# Substitutions in a nanobody paratope against a DUF192 domain-containing protein

## The two chains and the site

The target was a DUF192 domain-containing protein from *Methylophilus*, and the binder was a nanobody. Residues were numbered sequentially along each chain as shown, not by an antibody scheme.

Target sequence: MKVMILHSQRTIVSTLNVAEGYFSRLRGLMFRKALNSGEGLLIKPCKQIHTHFMRFPIDAIFMDHKNVVIHIEHGLRPWKITPFYKQALSVLEVNQGCAVDINLGDTLEIVK

Starting binder sequence: EVQLVESGGGLVQAGGSLRLSCVASGINFARADLAWYRQPPGNERDWVATILPWVSGYADSVKGRFTVSRDNAKNTLYLQMNSLEPEDTATYYCWDLRNFIWGQGTLVTVSS

This is the structural model for those sequences.
Amino acid sequence: MKVMILHSQRTIVSTLNVAEGYFSRLRGLMFRKALNSGEGLLIKPCKQIHTHFMRFPIDAIFMDHKNVVIHIEHGLRPWKITPFYKQALSVLEVNQGCAVDINLGDTLEIVK
Amino acid sequence: EVQLVESGGGLVQAGGSLRLSCVASGINFARADLAWYRQPPGNERDWVATILPWVSGYADSVKGRFTVSRDNAKNTLYLQMNSLEPEDTATYYCWDLRNFIWGQGTLVTVSS
């Protein structure tokens, strides 16, 4: 699965993992050494994340039920908690810097 | 429903020790993921320590002085604070990583 910016057709994730189960959503990226190039984790449902026991910074992209971007945490460091985003339904976690060309209000498309 | 109740705060002289307690309900405590945060007067909440069933982590400013632990029989999280400094003055909160639930806080004042 891939993630693309709808308006530009730019691929931002070439290898998407999805965390929908309770345990997989809880674990997230904890204890991992790195995300591979082009790798992303979609956590759904999700309105707030933490980075406890993470080993690298990320960009965290919060999206509503239509995959419209409502907030981006750029360069979110380990051992942090984000605000609660009431309108969020999911969070896409990517390597730091991968969200630089994404703007609030952009729609992200998940493509098989 | 998850509830967290902190206690054990108070006034202590610099160099002294204090043990905080956080009693948890509504969770499987033996498998819980819990943290201590603190909010110095007029400042943001800062991470102090996190405990999982198999690992714990500490902020650099408290390493070697503070110890997080749990007593599963009492559903209680502890923070043992030794060699207290005036900079440790804060309201201390316990936090549930899974449910994003905060306790009410307990005030620690360290006098010089």
């Amino acid at each position: 699965m891939k993630v693309m910016i709808l308006h530009s057709q730019r691929t931002i994730v070439s290898t998407l993992n999805v965390a929908e189960g309770y345990f997989s959503r809880l674990r997230g990226l904890m204890f991992r050494k790195a995300l591979n190039s082009g790798e992303g984790l979609l956590i759904k449902p999700c309105k707030q994340i933490h980075t406890h026991f993470m080993r690298f910074p990320i960009d965290a992209i919060f999206m509503d039920h239509k995959n419209v971007v409502i907030h981006i945490e750029h360069g979110l460091r380990p051992w942090k908690i984000t605000p609660f985003y009431k309108q969020a339904l999911s969070v896409l976690e990517v390597n730091q810097g991968c969200a630089v060309d994404i703007n609030l209000g952009d729609t992200l498309e998940i493509v098989k | 429903e998850v509830q967290l109740v902190e206690s054990g705060g108070g006034l202590v002289q610099a160099g002294g020790s204090l043990r905080l307690s956080c009693v948890a309900s509504g969770i499987n405590f033996a498998r819980a993921d819990l943290a201590w945060y603190r909010q110095p007067p007029g400042n943001e909440r800062d991470w102090v320590a996190t405990i999982l069933p198999w690992v714990s982590g500490y902020a650099d400013s408290v390493k070697g002085r503070f110890t997080v632990s749990r007593d599963n029989a009492k559903n209680t999280l502890y923070l043992q604070m030794n060699s207290l400094e005036p900079e440790d003055t804060a309201t201390y909160y316990c936090w549930d990583l899974r449910n994003f639930i905060w306790g009410q806080g307990t005030l620690v004042t360290v006098s010089s």

The target site combined helical residues (Tyr22, Leu26, Arg27) with loop residues (Met30, Phe31, Gln48, Ile49, His50, His52, Phe53, Trp79, Lys80, Ile81). It was thus largely aromatic and hydrophobic, with two histidines and some positive charge.

In the starting model, binder CDR2 residues Thr50, Leu52, Trp54 and Val55 lay over target Phe31 and Phe53, and Thr50 also hydrogen-bonded to His52. CDR3 residues Trp95, Leu97 and Phe100 covered the stretch around His50, while Arg98 reached Tyr22 and Leu26. Framework residues Tyr37, Trp47 and Trp102 completed the contact.

Structures and binding changes alike were computed by a model judging predicted interfaces; none was measured. Each mutant was compared with the incumbent, the best design up to that point.

## Trp95Asp

The first edit replaced Trp95, a CDR3 residue packed against target His50, His52 and Ile81, with aspartate. The bottom line on Trp95Asp was much poorer predicted binding, and the incumbent stayed. The model gave no reliable placement for Asp95. A small, charged side chain probably could not replace the broad hydrophobic surface of tryptophan.

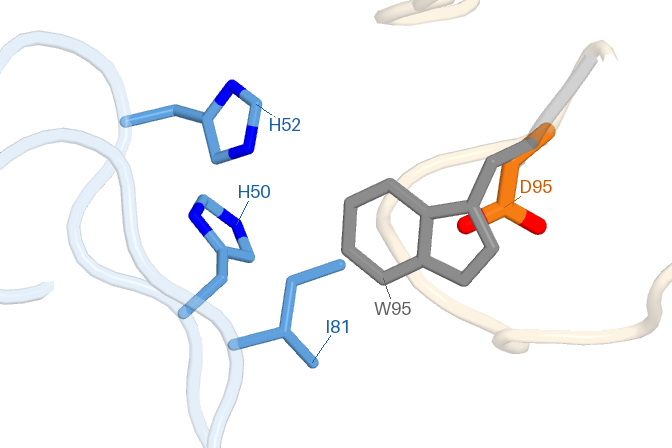
Close-up of Trp95Asp laid onto the earlier design's pose, with the old side chain in gray, the new one in orange and target residues His50, His52 and Ile81 in blue. The close-ups each come from a single predicted structure, whose polar contacts are dashed; the discussion ignores those that don't recur across predictions.

## Thr50Ile

Thr50, in CDR2, hydrogen-bonded to target His52 and packed against His52 and Phe53. The edit made it isoleucine. Thr50Ile likely made the binder far looser than the incumbent, by the model's estimate, and was not carried forward. No contacts of Ile50 could be read with confidence. Isoleucine has no hydroxyl, so loss of the polar link to His52 is a plausible cause.

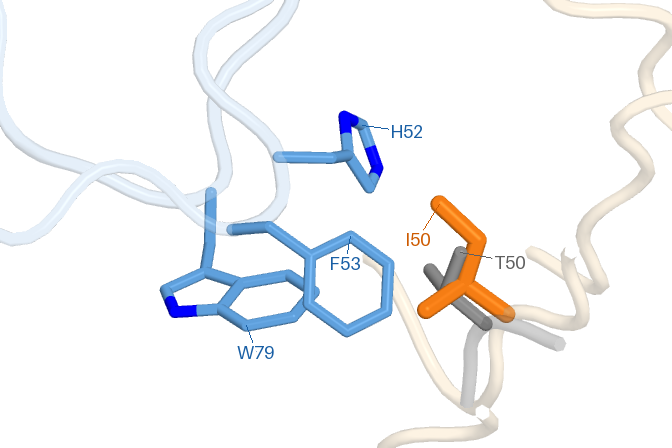
Close-up of Thr50Ile with target residues His52, Phe53 and Trp79.

## Thr50Trp

The same threonine, with its hydrogen bond to His52 and its packing on His52 and Phe53, was next replaced by tryptophan. With Thr50Trp made, the binder was expected to grip the target much more loosely than the incumbent, which was retained. The new side chain had no dependable modelled position. Tryptophan is far larger than threonine, and the space beside His52 and Phe53 may not have admitted it.

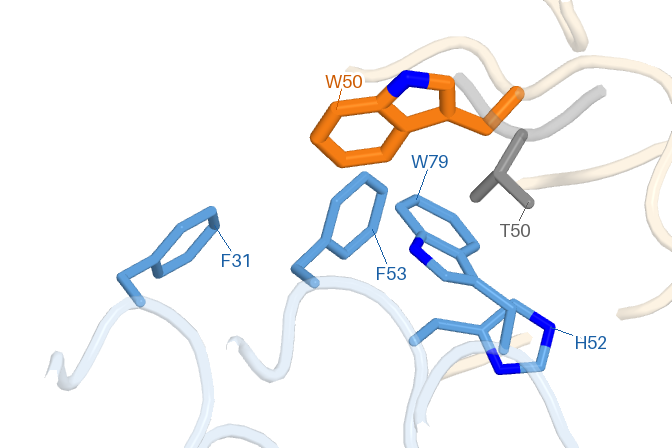
Close-up of Thr50Trp with target residues Phe31, His52, Phe53 and Trp79.

## Leu97Asp

Leu97, in CDR3, packed against target His50 and His52; the edit put aspartate there. A quick pass on Leu97Asp suggested severe harm to predicted binding, and the incumbent was unchanged. Asp97 could not be placed reliably. The likely reason is the exchange of a hydrophobic side chain for a smaller, charged one.

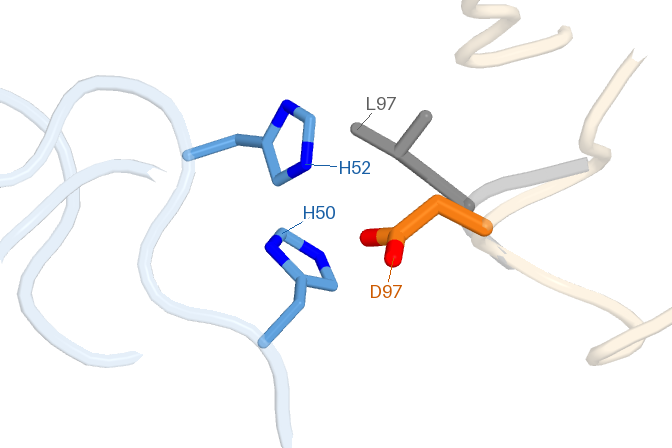
Close-up of Leu97Asp laid onto the earlier design's pose, with target residues His50 and His52.

## Arg31Ser

Arg31, in CDR1, had no lasting contact with the target, and the edit shortened it to serine. The bottom line on Arg31Ser was predicted binding essentially unaffected, so the incumbent stood. Ser31 made no lasting contact either. With nothing evident to lose or gain at the interface, a neutral result was unsurprising.

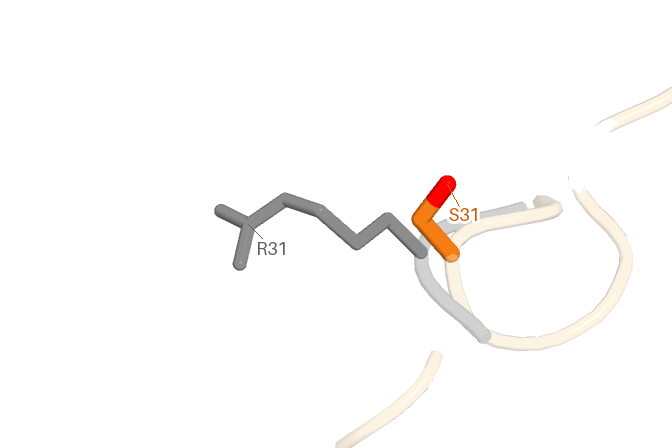
Close-up of Arg31Ser, where no target residue is close enough to be drawn.

## Phe100Leu

Phe100, in CDR3, packed against target Gln48, Ile49, His50 and Ile81. The edit kept the position hydrophobic but made it leucine. Phe100Leu likely made the binder much looser than the incumbent, according to the model, and was set aside. The pose of Leu100 was too uncertain to interpret. Leucine lacks the aromatic ring, so hydrophobicity alone was apparently not enough here.

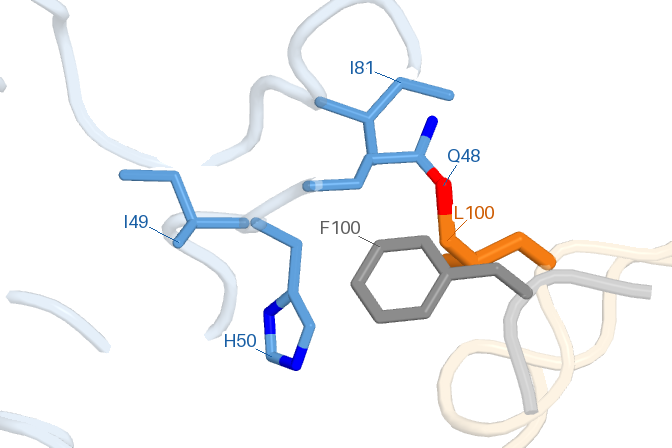
Close-up of Phe100Leu with target residues Gln48, Ile49, His50 and Ile81.

## Leu97Arg/Phe100Val

This mutant changed two CDR3 neighbours at once: Leu97, packed on target His50 and His52, became arginine, and Phe100, packed on Gln48, Ile49, His50 and Ile81, became valine. With both edits in place, the binder was predicted to hold the target far more loosely than the incumbent, which remained. Neither new side chain was confidently placed. Arginine brought charge and valine removed an aromatic ring, but the pair cannot show how much each contributed.

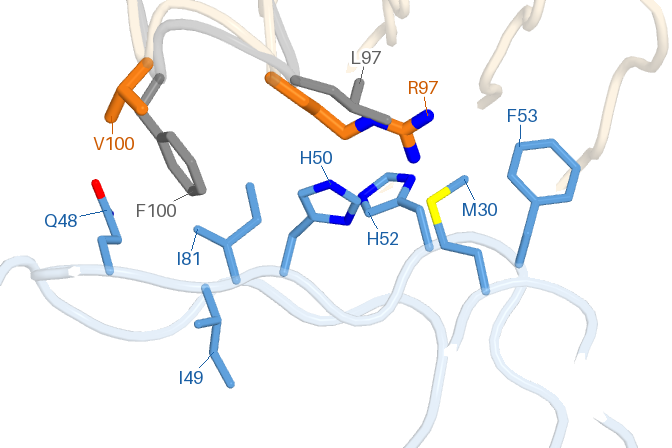
Close-up of Leu97Arg/Phe100Val laid onto the earlier design's pose, with target residues Met30, Gln48, Ile49, His50, His52, Phe53 and Ile81.

## Val55Glu

Val55, in CDR2, packed against target Phe31 and Phe53, and the edit replaced it with glutamate. On a quick pass, Val55Glu seemed to hurt predicted binding, though less drastically than the most damaging edits, and the incumbent was kept. Glu55 had no trustworthy contacts. A negative charge probably suited the two phenylalanines poorly.

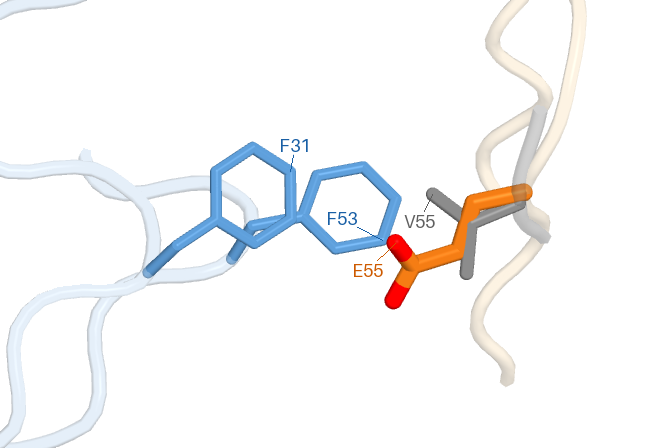
Close-up of Val55Glu with target residues Phe31 and Phe53.

## Leu97Val

Leu97, the residue packed on target His50 and His52, was here trimmed to valine. The bottom line on Leu97Val was much poorer predicted binding, and the edit was dropped. Val97 again lacked a reliable pose. Since valine is also hydrophobic, the size of leucine probably mattered as well as its character.

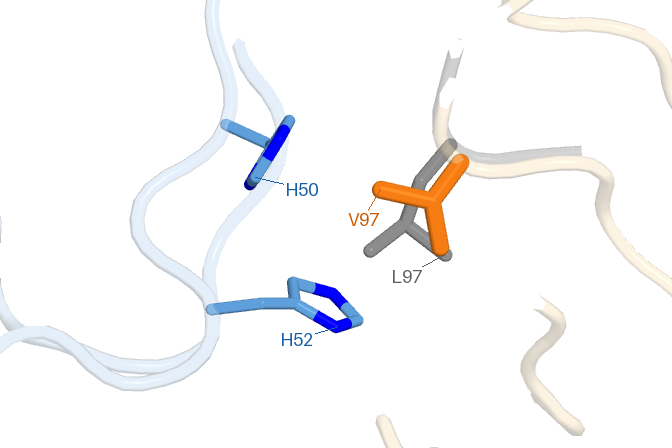
Close-up of Leu97Val with target residues His50 and His52.

## Leu52Gly

Leu52, in CDR2, packed against target Phe31 and Phe53; the edit removed its side chain by making it glycine. Leu52Gly likely made the binder far looser than the incumbent, on the model's reckoning, and the incumbent held its place. No firm contacts were modelled for Gly52. Glycine has no side chain with which to cover the two phenylalanines, which offers a simple explanation.

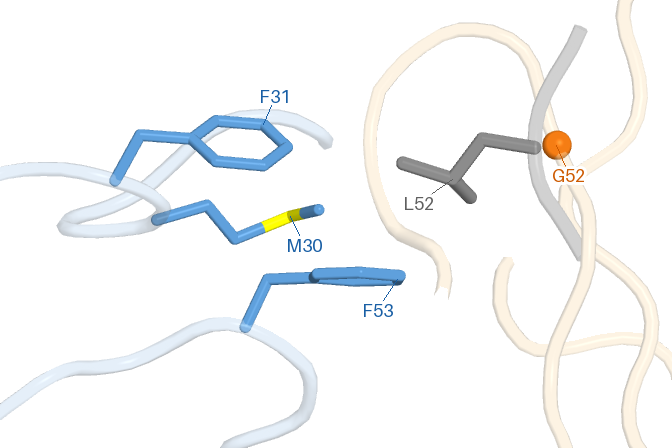
Close-up of Leu52Gly laid onto the earlier design's pose, with target residues Met30, Phe31 and Phe53.

## Ala35Tyr

Ala35, at the end of CDR1, made only slight contact with target His52, and the edit introduced tyrosine. With Ala35Tyr made, the binder was predicted to grip the target more loosely than the incumbent, which was not replaced. The position of Tyr35 was unresolved. The likeliest difficulty was bulk, a large ring having been put where a methyl group had been.

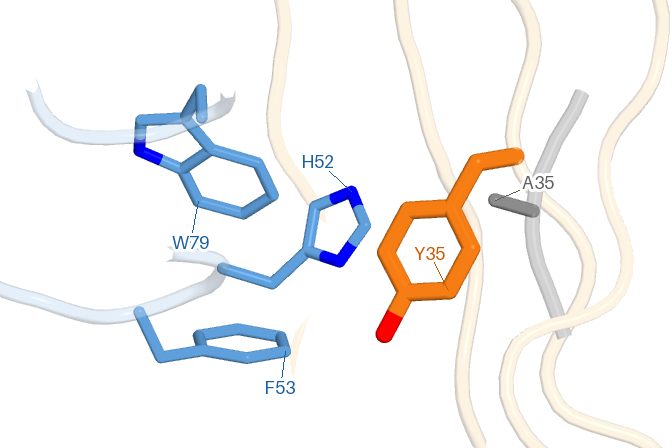
Close-up of Ala35Tyr with target residues His52, Phe53 and Trp79.

## Arg98Lys

Arg98, in CDR3, packed against target Tyr22 and Leu26. The edit made it lysine, preserving the positive charge. A quick pass on Arg98Lys suggested no real change in predicted binding, and the incumbent was not updated. Lys98 kept the packing on Leu26 but lost that on Tyr22, and Trp54 elsewhere lost its packing on Phe31. The retained charge and Leu26 contact may explain the tolerance.

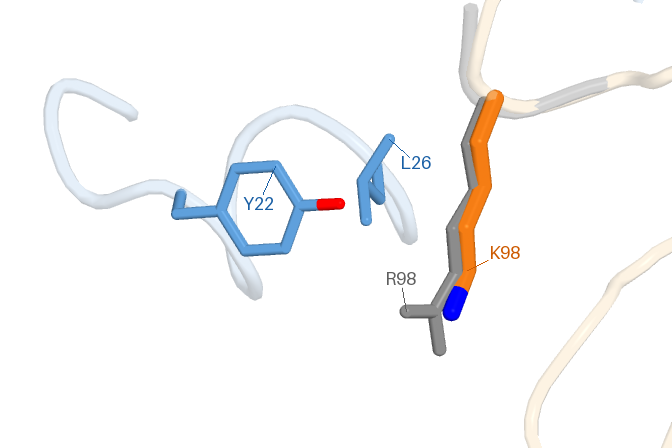
Close-up of Arg98Lys with target residues Tyr22 and Leu26.

## Ser56Ile/Gly57Val

Two adjacent CDR2 residues were enlarged together: Ser56, lightly touching target Phe53, became isoleucine, and Gly57, lightly touching Phe53 and Trp79, became valine. The bottom line on Ser56Ile/Gly57Val was poorer predicted binding, and neither edit was carried forward. Neither side chain was placed with confidence. The added bulk may have been excessive, but the two contributions cannot be separated.

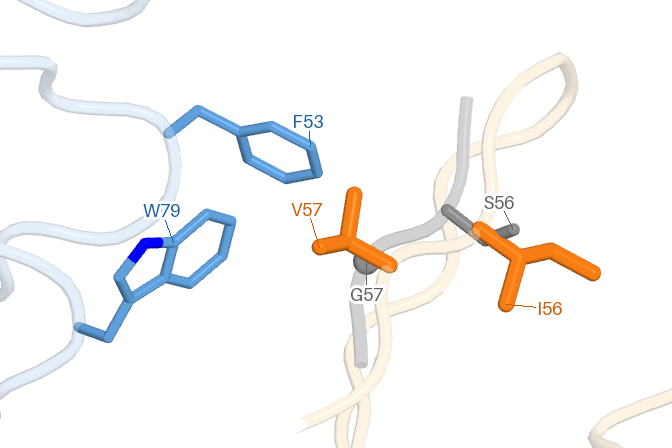
Close-up of Ser56Ile/Gly57Val with target residues Phe53 and Trp79.

## Thr50Arg

Thr50, still hydrogen-bonded to target His52 and packed on His52 and Phe53, was replaced by arginine. Thr50Arg likely made the binder much looser than the incumbent, as modelled, and was rejected. Arg50 had no settled pose. Its length and positive charge both differ sharply from threonine, and either could have been unwelcome.

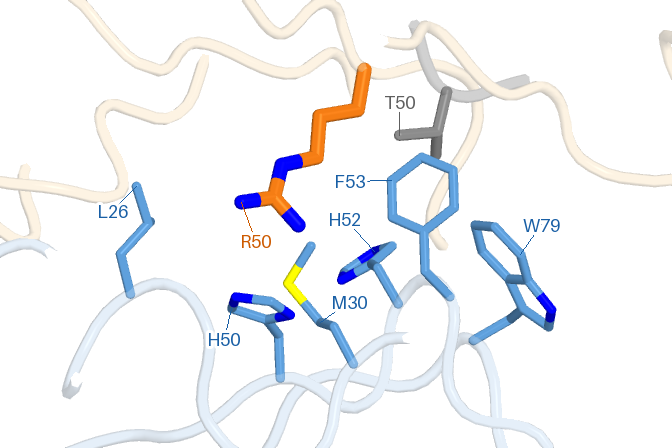
Close-up of Thr50Arg with target residues Leu26, Met30, His50, His52, Phe53 and Trp79.

## Arg98Lys/Phe100Tyr

This mutant paired two CDR3 edits: Arg98, packed on target Tyr22 and Leu26, became lysine, and Phe100, packed on Gln48, Ile49, His50 and Ile81, became tyrosine. Once both were made, the binder was predicted to grip the target more tightly than the incumbent, and the double mutant took its place. Lys98 packed on Leu26 alone. Tyr100 kept all of phenylalanine's packing and its side chain added a hydrogen bond to the backbone of His50. As Arg98Lys alone had been neutral, the gain probably came mainly from tyrosine, although a joint effect remains possible.

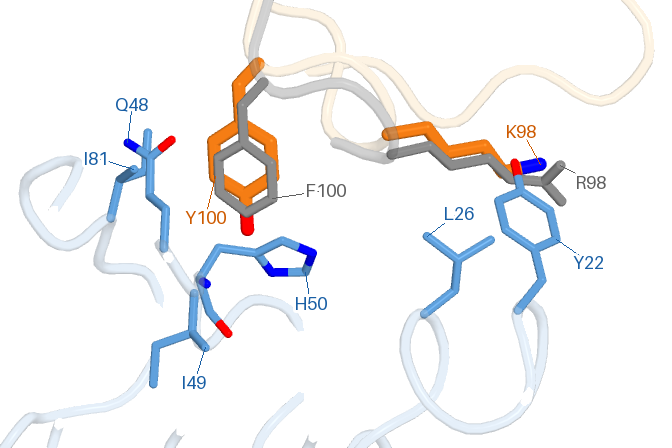
Close-up of Arg98Lys/Phe100Tyr with target residues Tyr22, Leu26, Gln48, Ile49, His50 and Ile81.

## Asp33Glu

Asp33, in CDR1, had no lasting target contact in the new incumbent, and the edit lengthened it to glutamate. A quick pass on Asp33Glu suggested a large benefit to predicted binding, and it was added to the incumbent. Glu33 formed a salt bridge with target Arg27. The negative charge was already present in aspartate, so the extra length probably brought it within reach.

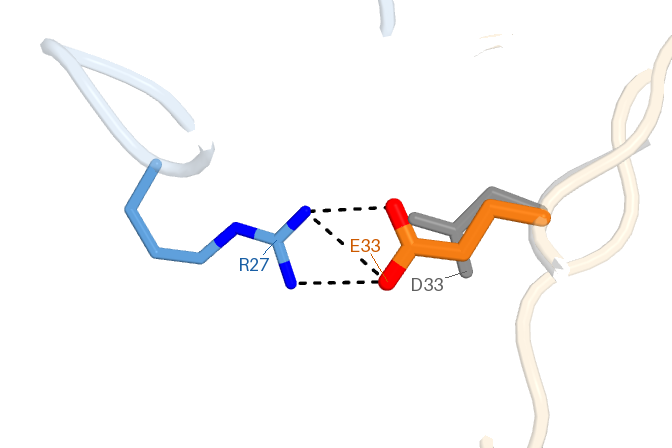
Close-up of Asp33Glu with target residue Arg27.

## Gly57Ala

Gly57, in CDR2, touched target Phe53 and Trp79 only lightly, and the edit added a single methyl group. The bottom line on Gly57Ala was improved predicted binding, and the edit joined the incumbent. Ala57 packed on both Phe53 and Trp79, while Trp47 lost its packing on His52. A small hydrophobic addition apparently suited these aromatic neighbours enough to outweigh that loss.

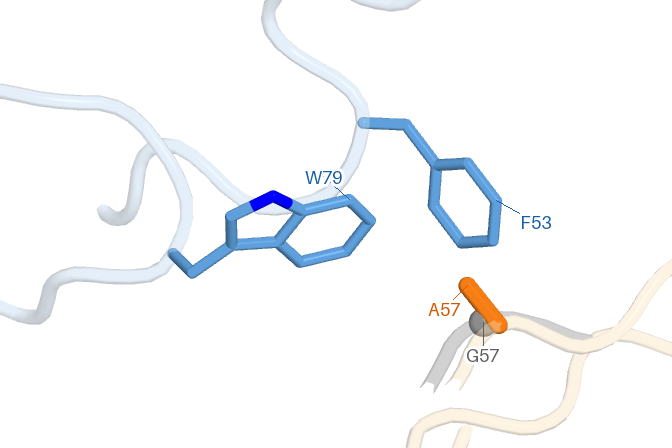
Close-up of Gly57Ala with target residues Phe53 and Trp79.

## Lys98Ile

Lys98, now part of the incumbent, packed on target Leu26, and the edit replaced it with isoleucine. Lys98Ile likely made the binder neither tighter nor looser than the incumbent, in the model's view, so lysine was retained. Ile98 also packed on Leu26, and Trp47 regained its packing on His52. Keeping the Leu26 contact may have been sufficient, with or without a charge.

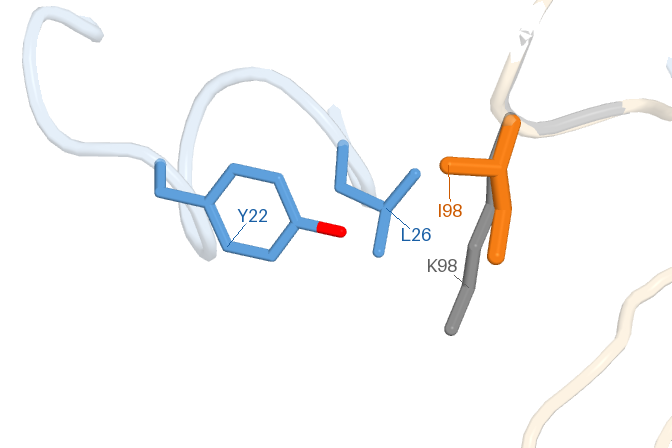
Close-up of Lys98Ile with target residues Tyr22 and Leu26.

## Thr50Gln

Thr50, with its hydrogen bond to target His52 and packing on His52 and Phe53, was finally changed to glutamine. With Thr50Gln made, the binder was expected to grip the target far more loosely than the incumbent, which was left intact. Gln50 had no dependable pose. Glutamine is polar but longer, so polarity without threonine's compact size was seemingly inadequate.

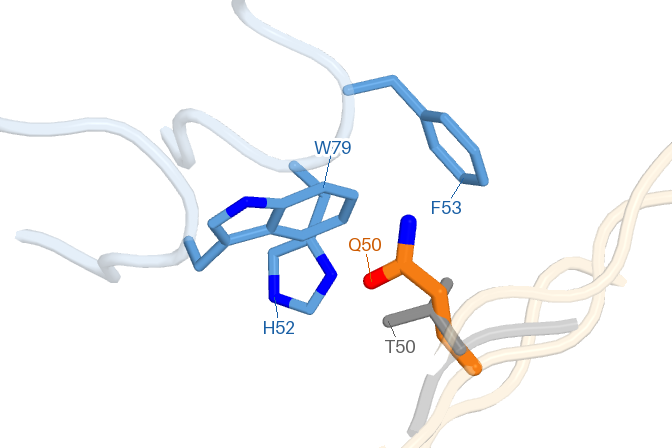
Close-up of Thr50Gln laid onto the earlier design's pose, with target residues His52, Phe53 and Trp79.

## The overall best design

The best design carried Asp33Glu, Gly57Ala, Arg98Lys and Phe100Tyr, and was predicted to bind far better than the starting binder.

Final binder sequence: EVQLVESGGGLVQAGGSLRLSCVASGINFARAELAWYRQPPGNERDWVATILPWVSAYADSVKGRFTVSRDNAKNTLYLQMNSLEPEDTATYYCWDLKNYIWGQGTLVTVSS

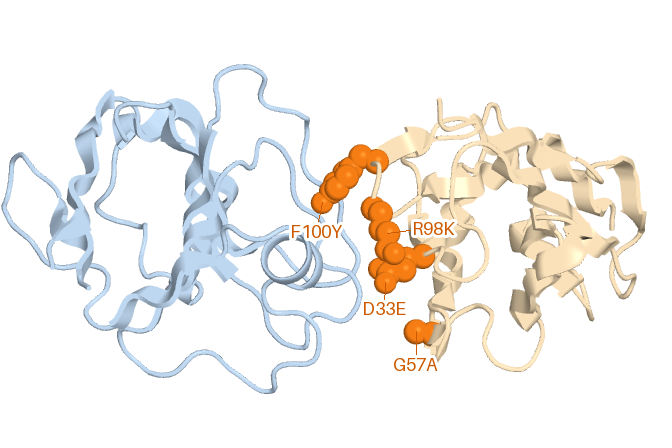
The whole final complex, with the target in pale blue, the binder in pale orange and the side chains that differ from the start as orange spheres.

## What this target wants from a binder

The predictions favored a hydrophobic, closely fitted core with a few well-placed polar contacts. At position 50, threonine was the only residue that served: isoleucine, tryptophan, arginine and glutamine were all predicted to be far worse, which argues for a compact side chain able to hydrogen-bond to target His52.

In CDR3, position 97 favored leucine over both aspartate and the smaller valine. Position 100 favored an aromatic residue, and probably tyrosine, though its gain was seen only alongside Arg98Lys. Trp95 is best kept, with the caution that only aspartate was tried. Position 98 was permissive, as arginine, lysine and isoleucine all reached Leu26 with similar predicted binding.

Over target Phe31 and Phe53, hydrophobic residues at 52 and 55 were favored over glycine and glutamate respectively. Alanine suited position 57. Larger groups at 56 and 57 warrant caution, though they were tested only together, and tyrosine at 35 was also unfavorable.

At the edge of the site, glutamate at 33 was favored for its salt bridge with target Arg27, whereas position 31 appeared indifferent to the one change made. Tyr37, Trp47, Trp54 and Trp102 also touched the target but were never varied, so their importance rests on modelled contacts alone. Above all, the predictions advise against placing charge or excess bulk in the core, or trimming the side chains that fill it.